# Editing a minibinder against an actinomycete F5/8 type C domain

The binder covered a strand of the target, an F5/8 type C domain-containing protein from Actinomycetes, along with nearby strands and loops. That strand offered backbone hydrogen bonds and a run of aliphatic and aromatic side chains interspersed with arginines.

Target sequence: MESLTTSSVASSTCSASTACRSRTRTSRDTAIRPFTWPRGALPAAGRLLPPGDATATACPSGDNPAAAVDGDASTRWSSAAAQAPGQYLRADFGTPRRFREIAVDSGDNLGDYARSWELAASNDGTHWRTLATGRGTGQLTTVRVPPTRARYVRITNTGTSPHWWSIADLRLYR

Starting minibinder, 76 residues: QLSPDQQTIYVIFKRIGRNENGDRVYRVTITSENATYQQILSESQLREIASGEREIKVLPRDRAAEVFRELLEDLQ

A model of the two together, with the target as the first chain:
């Protein structure tokens, strides 16, 4: 549910025009602004693939690997341990999926994103092809990958942190 | 009033805590008529985007700098 509460800021001319802008220093917790934007100029994620009957395993097994692939970002898998290289979550989508973008959403535990990671894909669960490596900078990691057809996707943590590692949702986009 | 080739997007910064370096951390939400993007960014990352030194996936660099500058001014 979207709620726009900045009507006083946006009531007229809060962008480049300074004529109606408030000079009062107030709350610093939230800022919201509307912008007029051309349709098609905001990069859409590709088409989100539904999770279907996806299942998952993880190392460490942690708490509830299936929550990382159920399409519900209010649930999460957690490593239940400080981040260390070699931890992973492996998703099995049951049948091959075609995708070229992966999003990894660590959810509401703010520090629980992987500091460094590898994404890989497989069709048999044993032979893996690396799709991308990178760093995490926060709750949402979005990665464009080579066009891929795969049944399995694995994210492996390649970093360390005193924070646990959580994945609330792993999403594939066509 | 909007022309048929325009939409309204909303950009929201919400402070949600501090990171391991003590920097303020924000949930950044960008919504359009057909998509919502969220990313957690520190205040220093917000300022880098506003200065054009850092990109964000969902907005062109120069437009992102303008948008983020306006939102950062509103937080002061």
């Amino acid at each position: 549910m979207e709620s726009l509460t900045t009507s006083s800021v946006a009531s007229s001319t809060c962008s480049a025009s300074t004529a109606c802008r408030s000079r009062t220093r107030t709350s610093r917790d939230t800022a919201i602004r509307p912008f007029t934007w051309p349709r098609g100029a905001l990069p859409a994620a590709g088409r989100l693939l539904p999770p279907g009957d996806a299942t998952a395993t993880a190392c460490p097994s942690g708490d509830n690997p299936a929550a990382a692939v159920d399409g519900d970002a209010s649930t999460r898998w957690s490593s239940a341990a400080a981040q260390a290289p070699g931890q992973y979550l492996r998703a099995d989508f049951g049948t091959p999926r075609r995708f070229r973008e992966i999003a990894v959403d660590s959810g509401d535990n703010l520090g629980d994103y992987a500091r460094s990671w590898e994404l890989a894909a497989s069709n048999d669960g044993t032979h893996w092809r690396t799709l991308a490596t990178g760093r995490g900078t926060g709750q949402l990691t979005t990665v464009r990958v080579p066009p891929t057809r795969a049944r399995y996707v694995r994210i492996t943590n390649t970093g360390t942190s005193p924070h646990w590692w959580s994945i609330a949702d792993l999403r594939l986009y066509r | 009033q909007l022309s048929p080739d325009q939409q309204t997007i909303y950009v929201i910064f919400k402070r949600i805590g501090r990171n391991e370096n003590g920097d303020r951390v924000y949930r950044v939400t960008i919504t359009s008529e057909n998509a919502t993007y969220q990313q957690i960014l520190s205040e220093s990352q917000l300022r880098e985007i506003a200065s054009g030194e850092r990109e964000i996936k969902v907005l062109p660099r120069d437009r992102a700098a303008e948008v983020f500058r306006e939102l950062l001014e509103d937080l002061q």

The binder's first strand and the loop before it paired with target residues D29 to R39, and its second helix lay against the same stretch. All structures and outcomes here came from computation, and no affinity was measured. Each design was made from, and compared with, the best one so far, called the reference.

## 1. I30L+L71A

In the starting binder, I30 on the second strand grazed target L42, while L71 on the second helix rested against target A31, I32, R33 and F35. The I30L+L71A change was predicted to hurt binding and was dropped. No reliable pose emerged. Alanine may have left a gap where leucine had covered the target strand, although I30L could also have contributed.

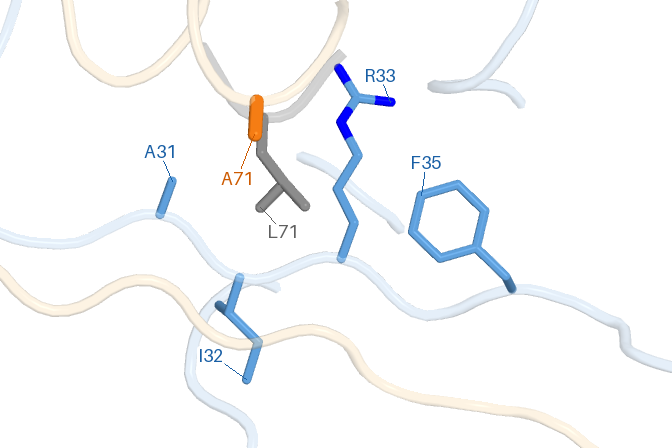
L71A laid onto the earlier pose, with the old side chain gray, the new one orange, and target A31, I32, R33 and F35 blue. Here and below, any dashes link polar atoms that lie close in one sampled model; the text follows the consensus of the predictions, so the two can differ.

## 2. K14Y+L71F

Binder K14, on the first strand, lightly touched target D29 and T30, and L71 covered target A31 to R33 and F35. The binder bearing K14Y+L71F was predicted to engage the target less tightly than the reference, which stayed in place. Its placement was uncertain. With both smaller and larger replacements faring worse, position 71 may suit leucine's shape, but neither edit was tested alone.

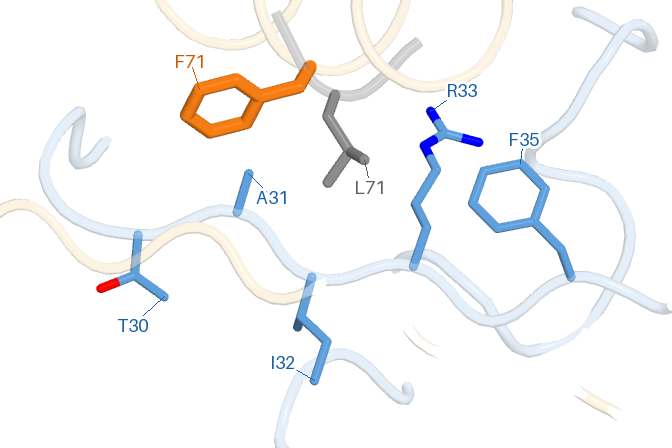
L71F laid onto the earlier pose, beside target T30, A31, I32, R33 and F35.

## 3. Y10W+V67I

Y10 on the binder's first strand lay against target P34, and V67 on its second helix met target F35 and W37. The computed effect of Y10W+V67I on binding was positive, and this design became the reference. W10 spread across target I32, R33 and P34, while I67 kept both aromatic partners. Binder V25 and P60 also reached target L110 and W37, respectively. Either larger side chain may have helped by burying more nonpolar surface.

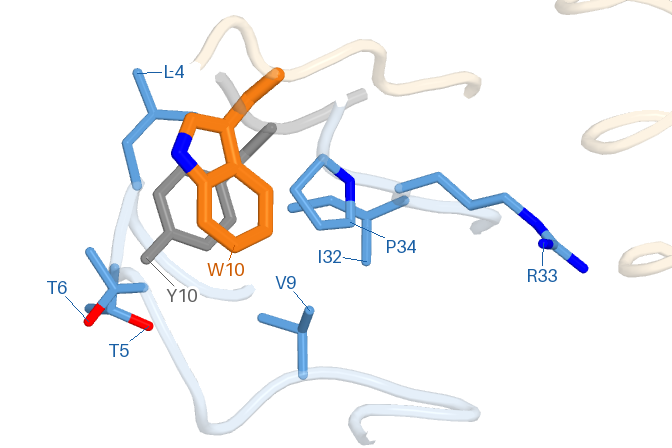
Y10W with target I32, R33 and P34, and nearby L4, T5, T6 and V9.

## 4. L2M+G17K

Binder L2, in the opening loop, rested on target T36, and G17 on the first strand skimmed target L110. With L2M+G17K, the complex was predicted to form about as readily as before, so the reference was retained. K17 made a salt bridge to target D108 and a hydrogen bond to target N109. However, M2 only brushed T36, the pose moved, and binder V25 left L110. The gains and losses may have cancelled.

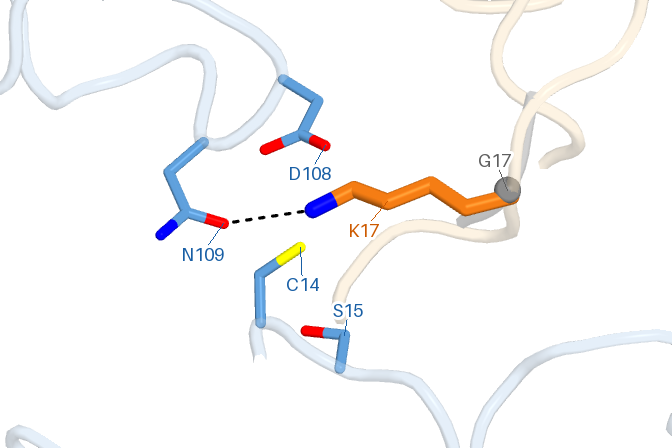
G17K near target C14, S15, D108 and N109, with the old binder laid onto the new pose.

## 5. L59Y+R63S

Binder L59, in a loop, and R63, on the second helix, both leaned on target W37. The binder with L59Y+R63S was expected to bind less avidly than the reference and was set aside. Both new residues still touched W37, but the binder shifted, gaining contact with target P43 while its T8 and V25 left target P34 and L110. Reshaping the cover over the tryptophan may have disturbed the fit elsewhere.

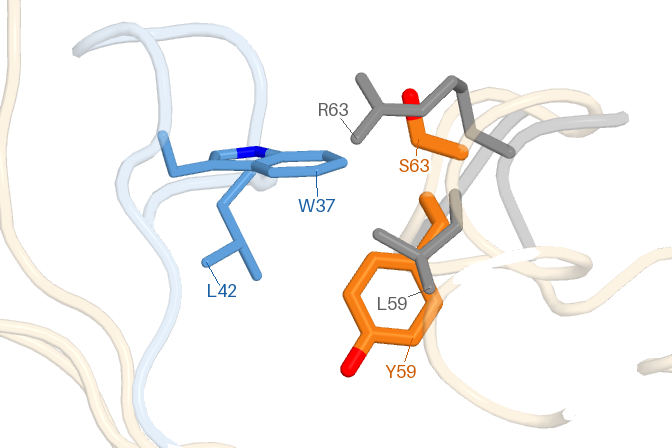
L59Y+R63S beside target W37 and L42.

## 6. Q38K+R63Y

Q38 on the binder's third strand hydrogen-bonded to target R171, and binder R63 lay against target W37. For Q38K+R63Y, predicted affinity decreased relative to the reference, and neither edit was kept. Y63 stayed on W37, but K38 found no lasting partner, and the altered pose separated binder V25 and I40 from target L110 and Q139. Lysine cannot accept a hydrogen bond from arginine and shares its charge, which may explain part of the decline.

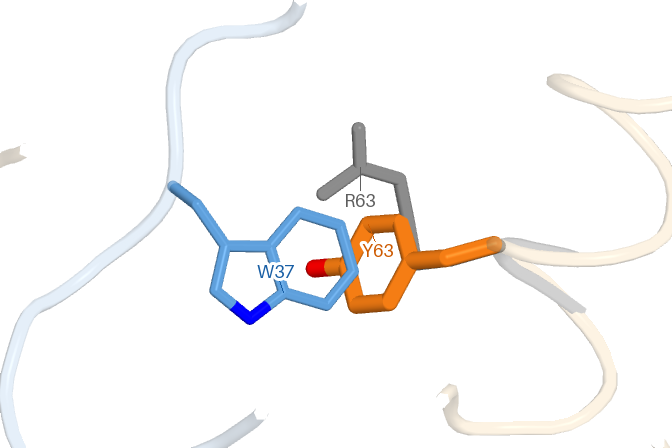
R63Y at target W37, with the old binder laid onto the new pose.

## 7. S32A+Q76E

Binder S32, on the second strand, just reached target L42, and the terminal Q76 made a backbone hydrogen bond to target R28. The S32A+Q76E change was predicted to be roughly neutral for binding and was not adopted. A32 still grazed L42, E76 held no consistent contact, and binder I40 picked up target L110. Both edited positions appeared peripheral.

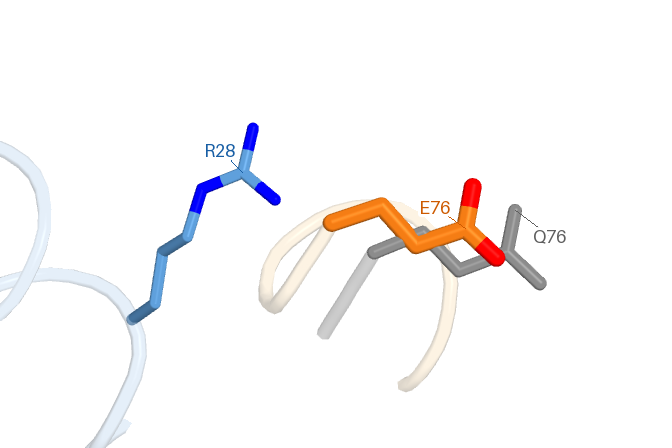
Q76E beside target R28.

## 8. L2D+F13Q

Binder L2 sat against target T36, while F13 on the first strand paired through its backbone with target A31. The binder bearing L2D+F13Q was predicted to engage the target far less tightly than the reference and was discarded. It could not be placed with confidence. Glutamine can make the same backbone bonds, so the cause may have been lost aromatic support for the binder's fold, or the new charge at position 2.

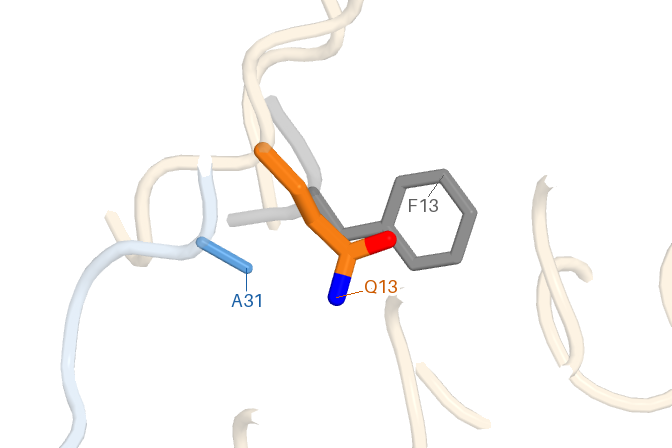
F13Q beside target A31.

## 9. W10Y+E20A

Binder W10 covered target I32, R33 and P34, and E20, in a loop, formed a salt bridge with target R115 and touched target H163. The modelled effect of W10Y+E20A on binding was strongly positive. This became the reference, keeping I67 and restoring the original tyrosine.

Y10 touched I32 and P34, while A20 had no steady partner. The binder settled differently, giving up the V25 and P60 contacts, moving I40 from target Q139 to D72, and bringing its Y37 and Q39 onto target Y173 and R171. Releasing the loop's salt bridge may have let the third strand seat better, although the two edits were not separated.

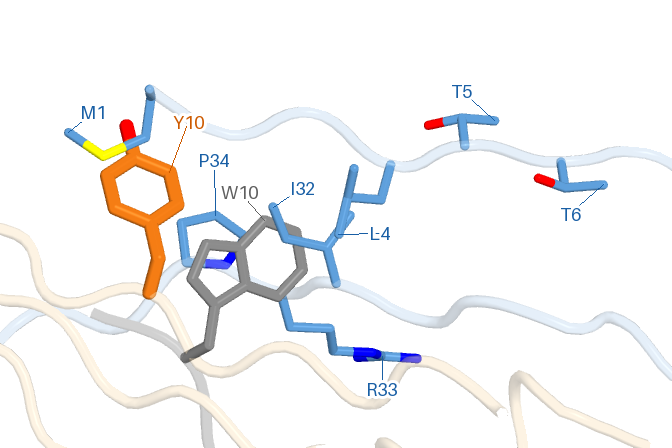
W10Y with target I32, R33 and P34, and nearby M1, L4, T5 and T6.

## 10. Q7L+R54Q

Q7 on the binder's first strand lay against target W37 and R39 and hydrogen-bonded to the backbone of W37 and P38. Binder loop residue R54 formed a salt bridge with target D105 and also contacted G107, L110 and Q139. With Q7L+R54Q, the complex was predicted to form far less readily, and the reference stood. L7 kept the strand pairing but lost the P38 bond and the packing against W37. Q54 disengaged, and the pose shifted, undoing the newly gained third-strand contacts. Both lost polar anchors plausibly mattered.

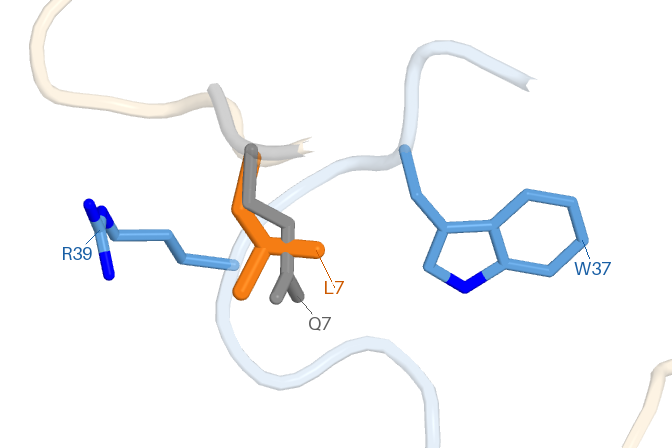
Q7L at target W37 and R39, with the old binder laid onto the new pose.

## 11. N21S+Y26F

Binder N21, in a loop, and Y26, on the second strand, made only glancing contact with target D108 and D29, respectively. The binder with N21S+Y26F was expected to bind far less avidly than the reference and was dropped. S21 lost its contact, F26 still brushed D29, and binder R24 and P60 gained contacts with target R28 and W37. These modest differences did not explain so large a decline.

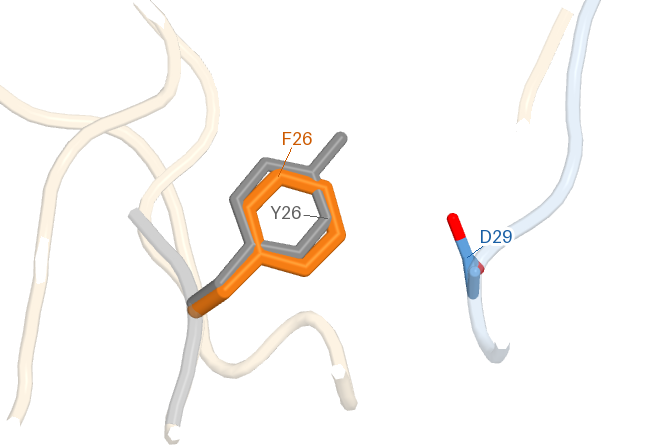
Y26F beside target D29.

## 12. E53M+I67A

Binder loop residue E53 skimmed target L110, and I67 nestled against target F35 and W37. For E53M+I67A, computed affinity decreased sharply relative to the reference, which was retained. No dependable pose was found. Valine and isoleucine had both reached the aromatic pair, so alanine was probably too short, though E53M may have shared responsibility.

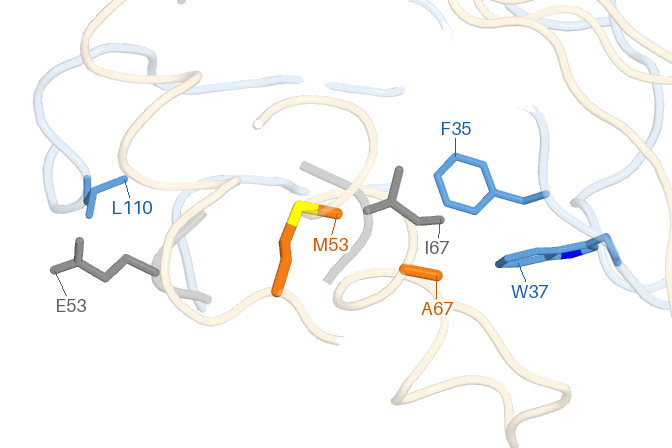
E53M+I67A laid onto the earlier pose, with target F35, W37 and L110.

## 13. K57N+R63K

Binder loop residue K57 formed a salt bridge with target E101 and lay along target A103 and Y173, while binder R63 touched target W37. The K57N+R63K change was predicted to hurt binding greatly and was not kept. K63 remained on W37, but N57 held nothing steadily, and in the shifted pose binder I40 and Q45 lost their hydrogen bonds to target A73. Asparagine likely lacked the reach and charge to replace lysine.

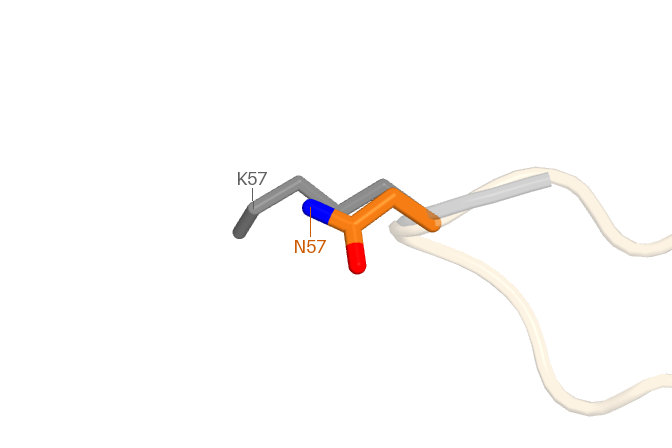
K57N, with the old binder laid onto the new pose.

## 14. D5E+Q7G

Binder D5, just before the first strand, paired through its backbone with target R39, and Q7 contacted target W37, P38 and R39. The binder bearing D5E+Q7G was predicted to engage the target much less tightly than the reference and was set aside. Both positions kept their backbone pairing, but glutamine's other contacts vanished, as did a salt bridge from binder R15 to target D29. As with Q7L, pairing alone seemed insufficient, and glycine may also have loosened the strand.

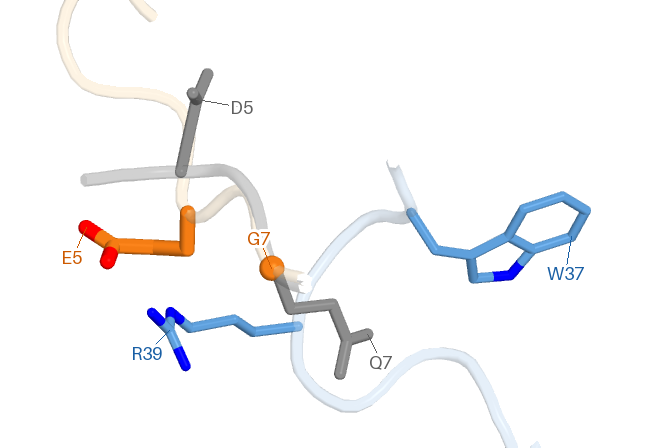
D5E+Q7G at target W37 and R39, with the old binder laid onto the new pose.

## 15. I12V+E53N

I12 on the binder's first strand rested on target I32, and binder E53 lightly touched target L110. The predicted effect of I12V+E53N on binding was strongly negative, leaving the reference unchanged. V12 still met I32, but binder Y10 no longer did, and N53 had no stable contact. Thinner cover over I32 or the lost charge at position 53 may have mattered, although the contacts gave no clear explanation.

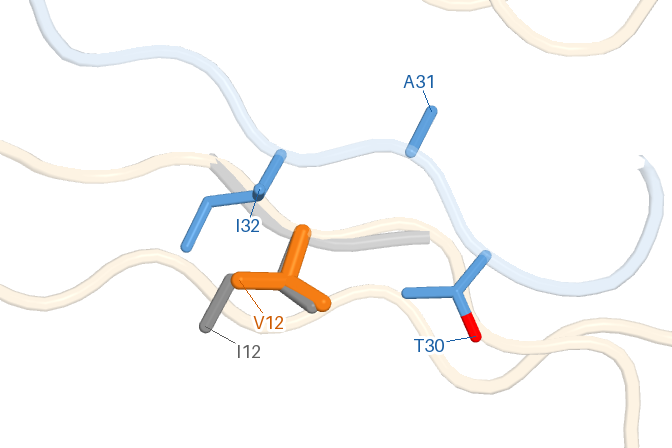
I12V near target T30, A31 and I32, with the old binder laid onto the new pose.

## 16. E33Y+Q45V

Binder loop residue E33 formed a salt bridge with target R39. Q45, on the binder's first helix, lay against target A73 and S74 and hydrogen-bonded to the A73 backbone and target D108. With E33Y+Q45V, the complex was predicted to form much less readily, and the edits were dropped. Neither new residue held the target, and the binder moved, losing third-strand packing against target D72, R171 and Y173. Tyrosine lacks the charge and valine the amide that had probably steadied this pose.

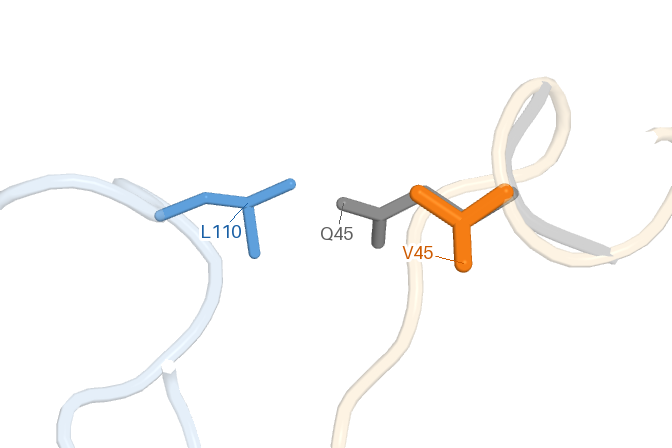
Q45V with target L110, the old binder laid onto the new pose.

## 17. I12L+Q45F

Binder I12 touched target I32, and Q45 linked target A73 and D108 through hydrogen bonds. The binder with I12L+Q45F was expected to bind far less avidly than the reference, which was kept. L12 stayed on I32, and F45 lay against target A73, S74, G107 and D108 without those bonds. Binder E55 also left target L140. A nonpolar ring was probably a poor substitute in this polar site, though the altered branching at position 12 may have contributed.

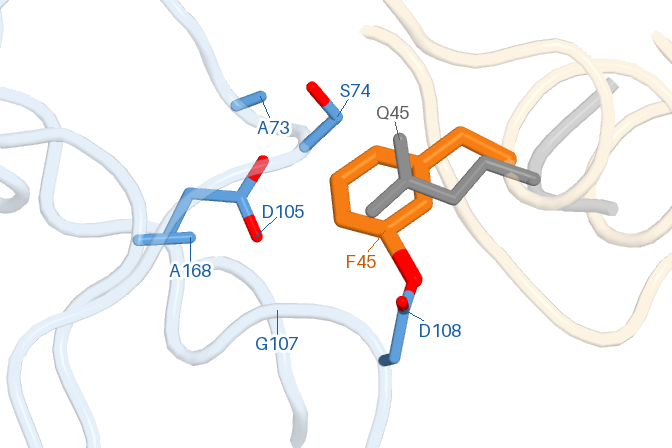
Q45F among target A73, S74, D105, G107, D108 and A168.

## 18. Q45T+L59V

Binder Q45 bridged target A73 and D108, while L59 leaned on target W37. For Q45T+L59V, predicted affinity fell far below that of the reference, and neither edit was carried forward. V59 still touched W37, but T45 made no lasting contact, and the pose shifted, again losing packing against target D72, R171 and Y173. Threonine is polar but was probably too short to span the site.

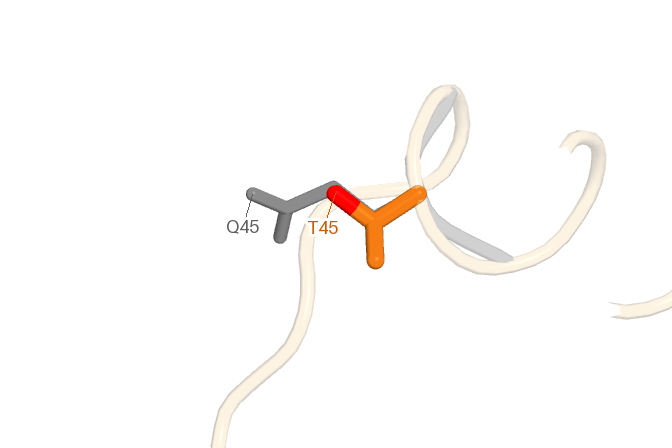
Q45T, with the old binder laid onto the new pose.

## What the target wants from a binder

The best overall was design 9, which differed from the start by E20A+V67I and was predicted to bind far better, with a confidently modelled interface.

Final sequence: QLSPDQQTIYVIFKRIGRNANGDRVYRVTITSENATYQQILSESQLREIASGEREIKVLPRDRAAEIFRELLEDLQ

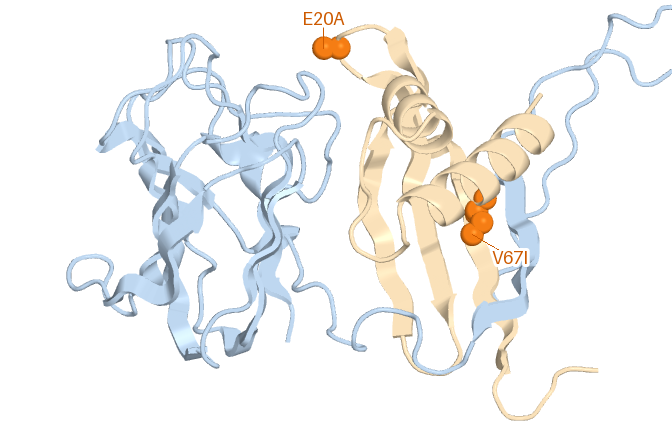
The final complex, with the target pale blue, the binder pale orange, and side chains that differ from the start as orange spheres.

The predictions favored a binder strand paired along target D29 to R39, with glutamine at binder position 7 adding side-chain contacts and Y10, I12 and F13 retained. They also favored well-fitted aliphatic residues over target F35 and W37, supplied by binder L59, I67 and L71, with R63 alongside.

Elsewhere they favored long polar side chains with matching partners: binder Q45 between target A73 and D108, and binder E33, R54 and K57 opposite target R39, D105 and E101. A small neutral residue at binder position 20 accompanied the best pose, in which the third strand lay against target D72, R171 and Y173.

The predictions disfavored designs that put alanine at position 67, resized L71, or shortened those polar anchors or made them nonpolar. Even conservative edits at the rim could be costly, and an added salt bridge did not guarantee a gain. Because edits came in pairs, each single-position preference remains an inference.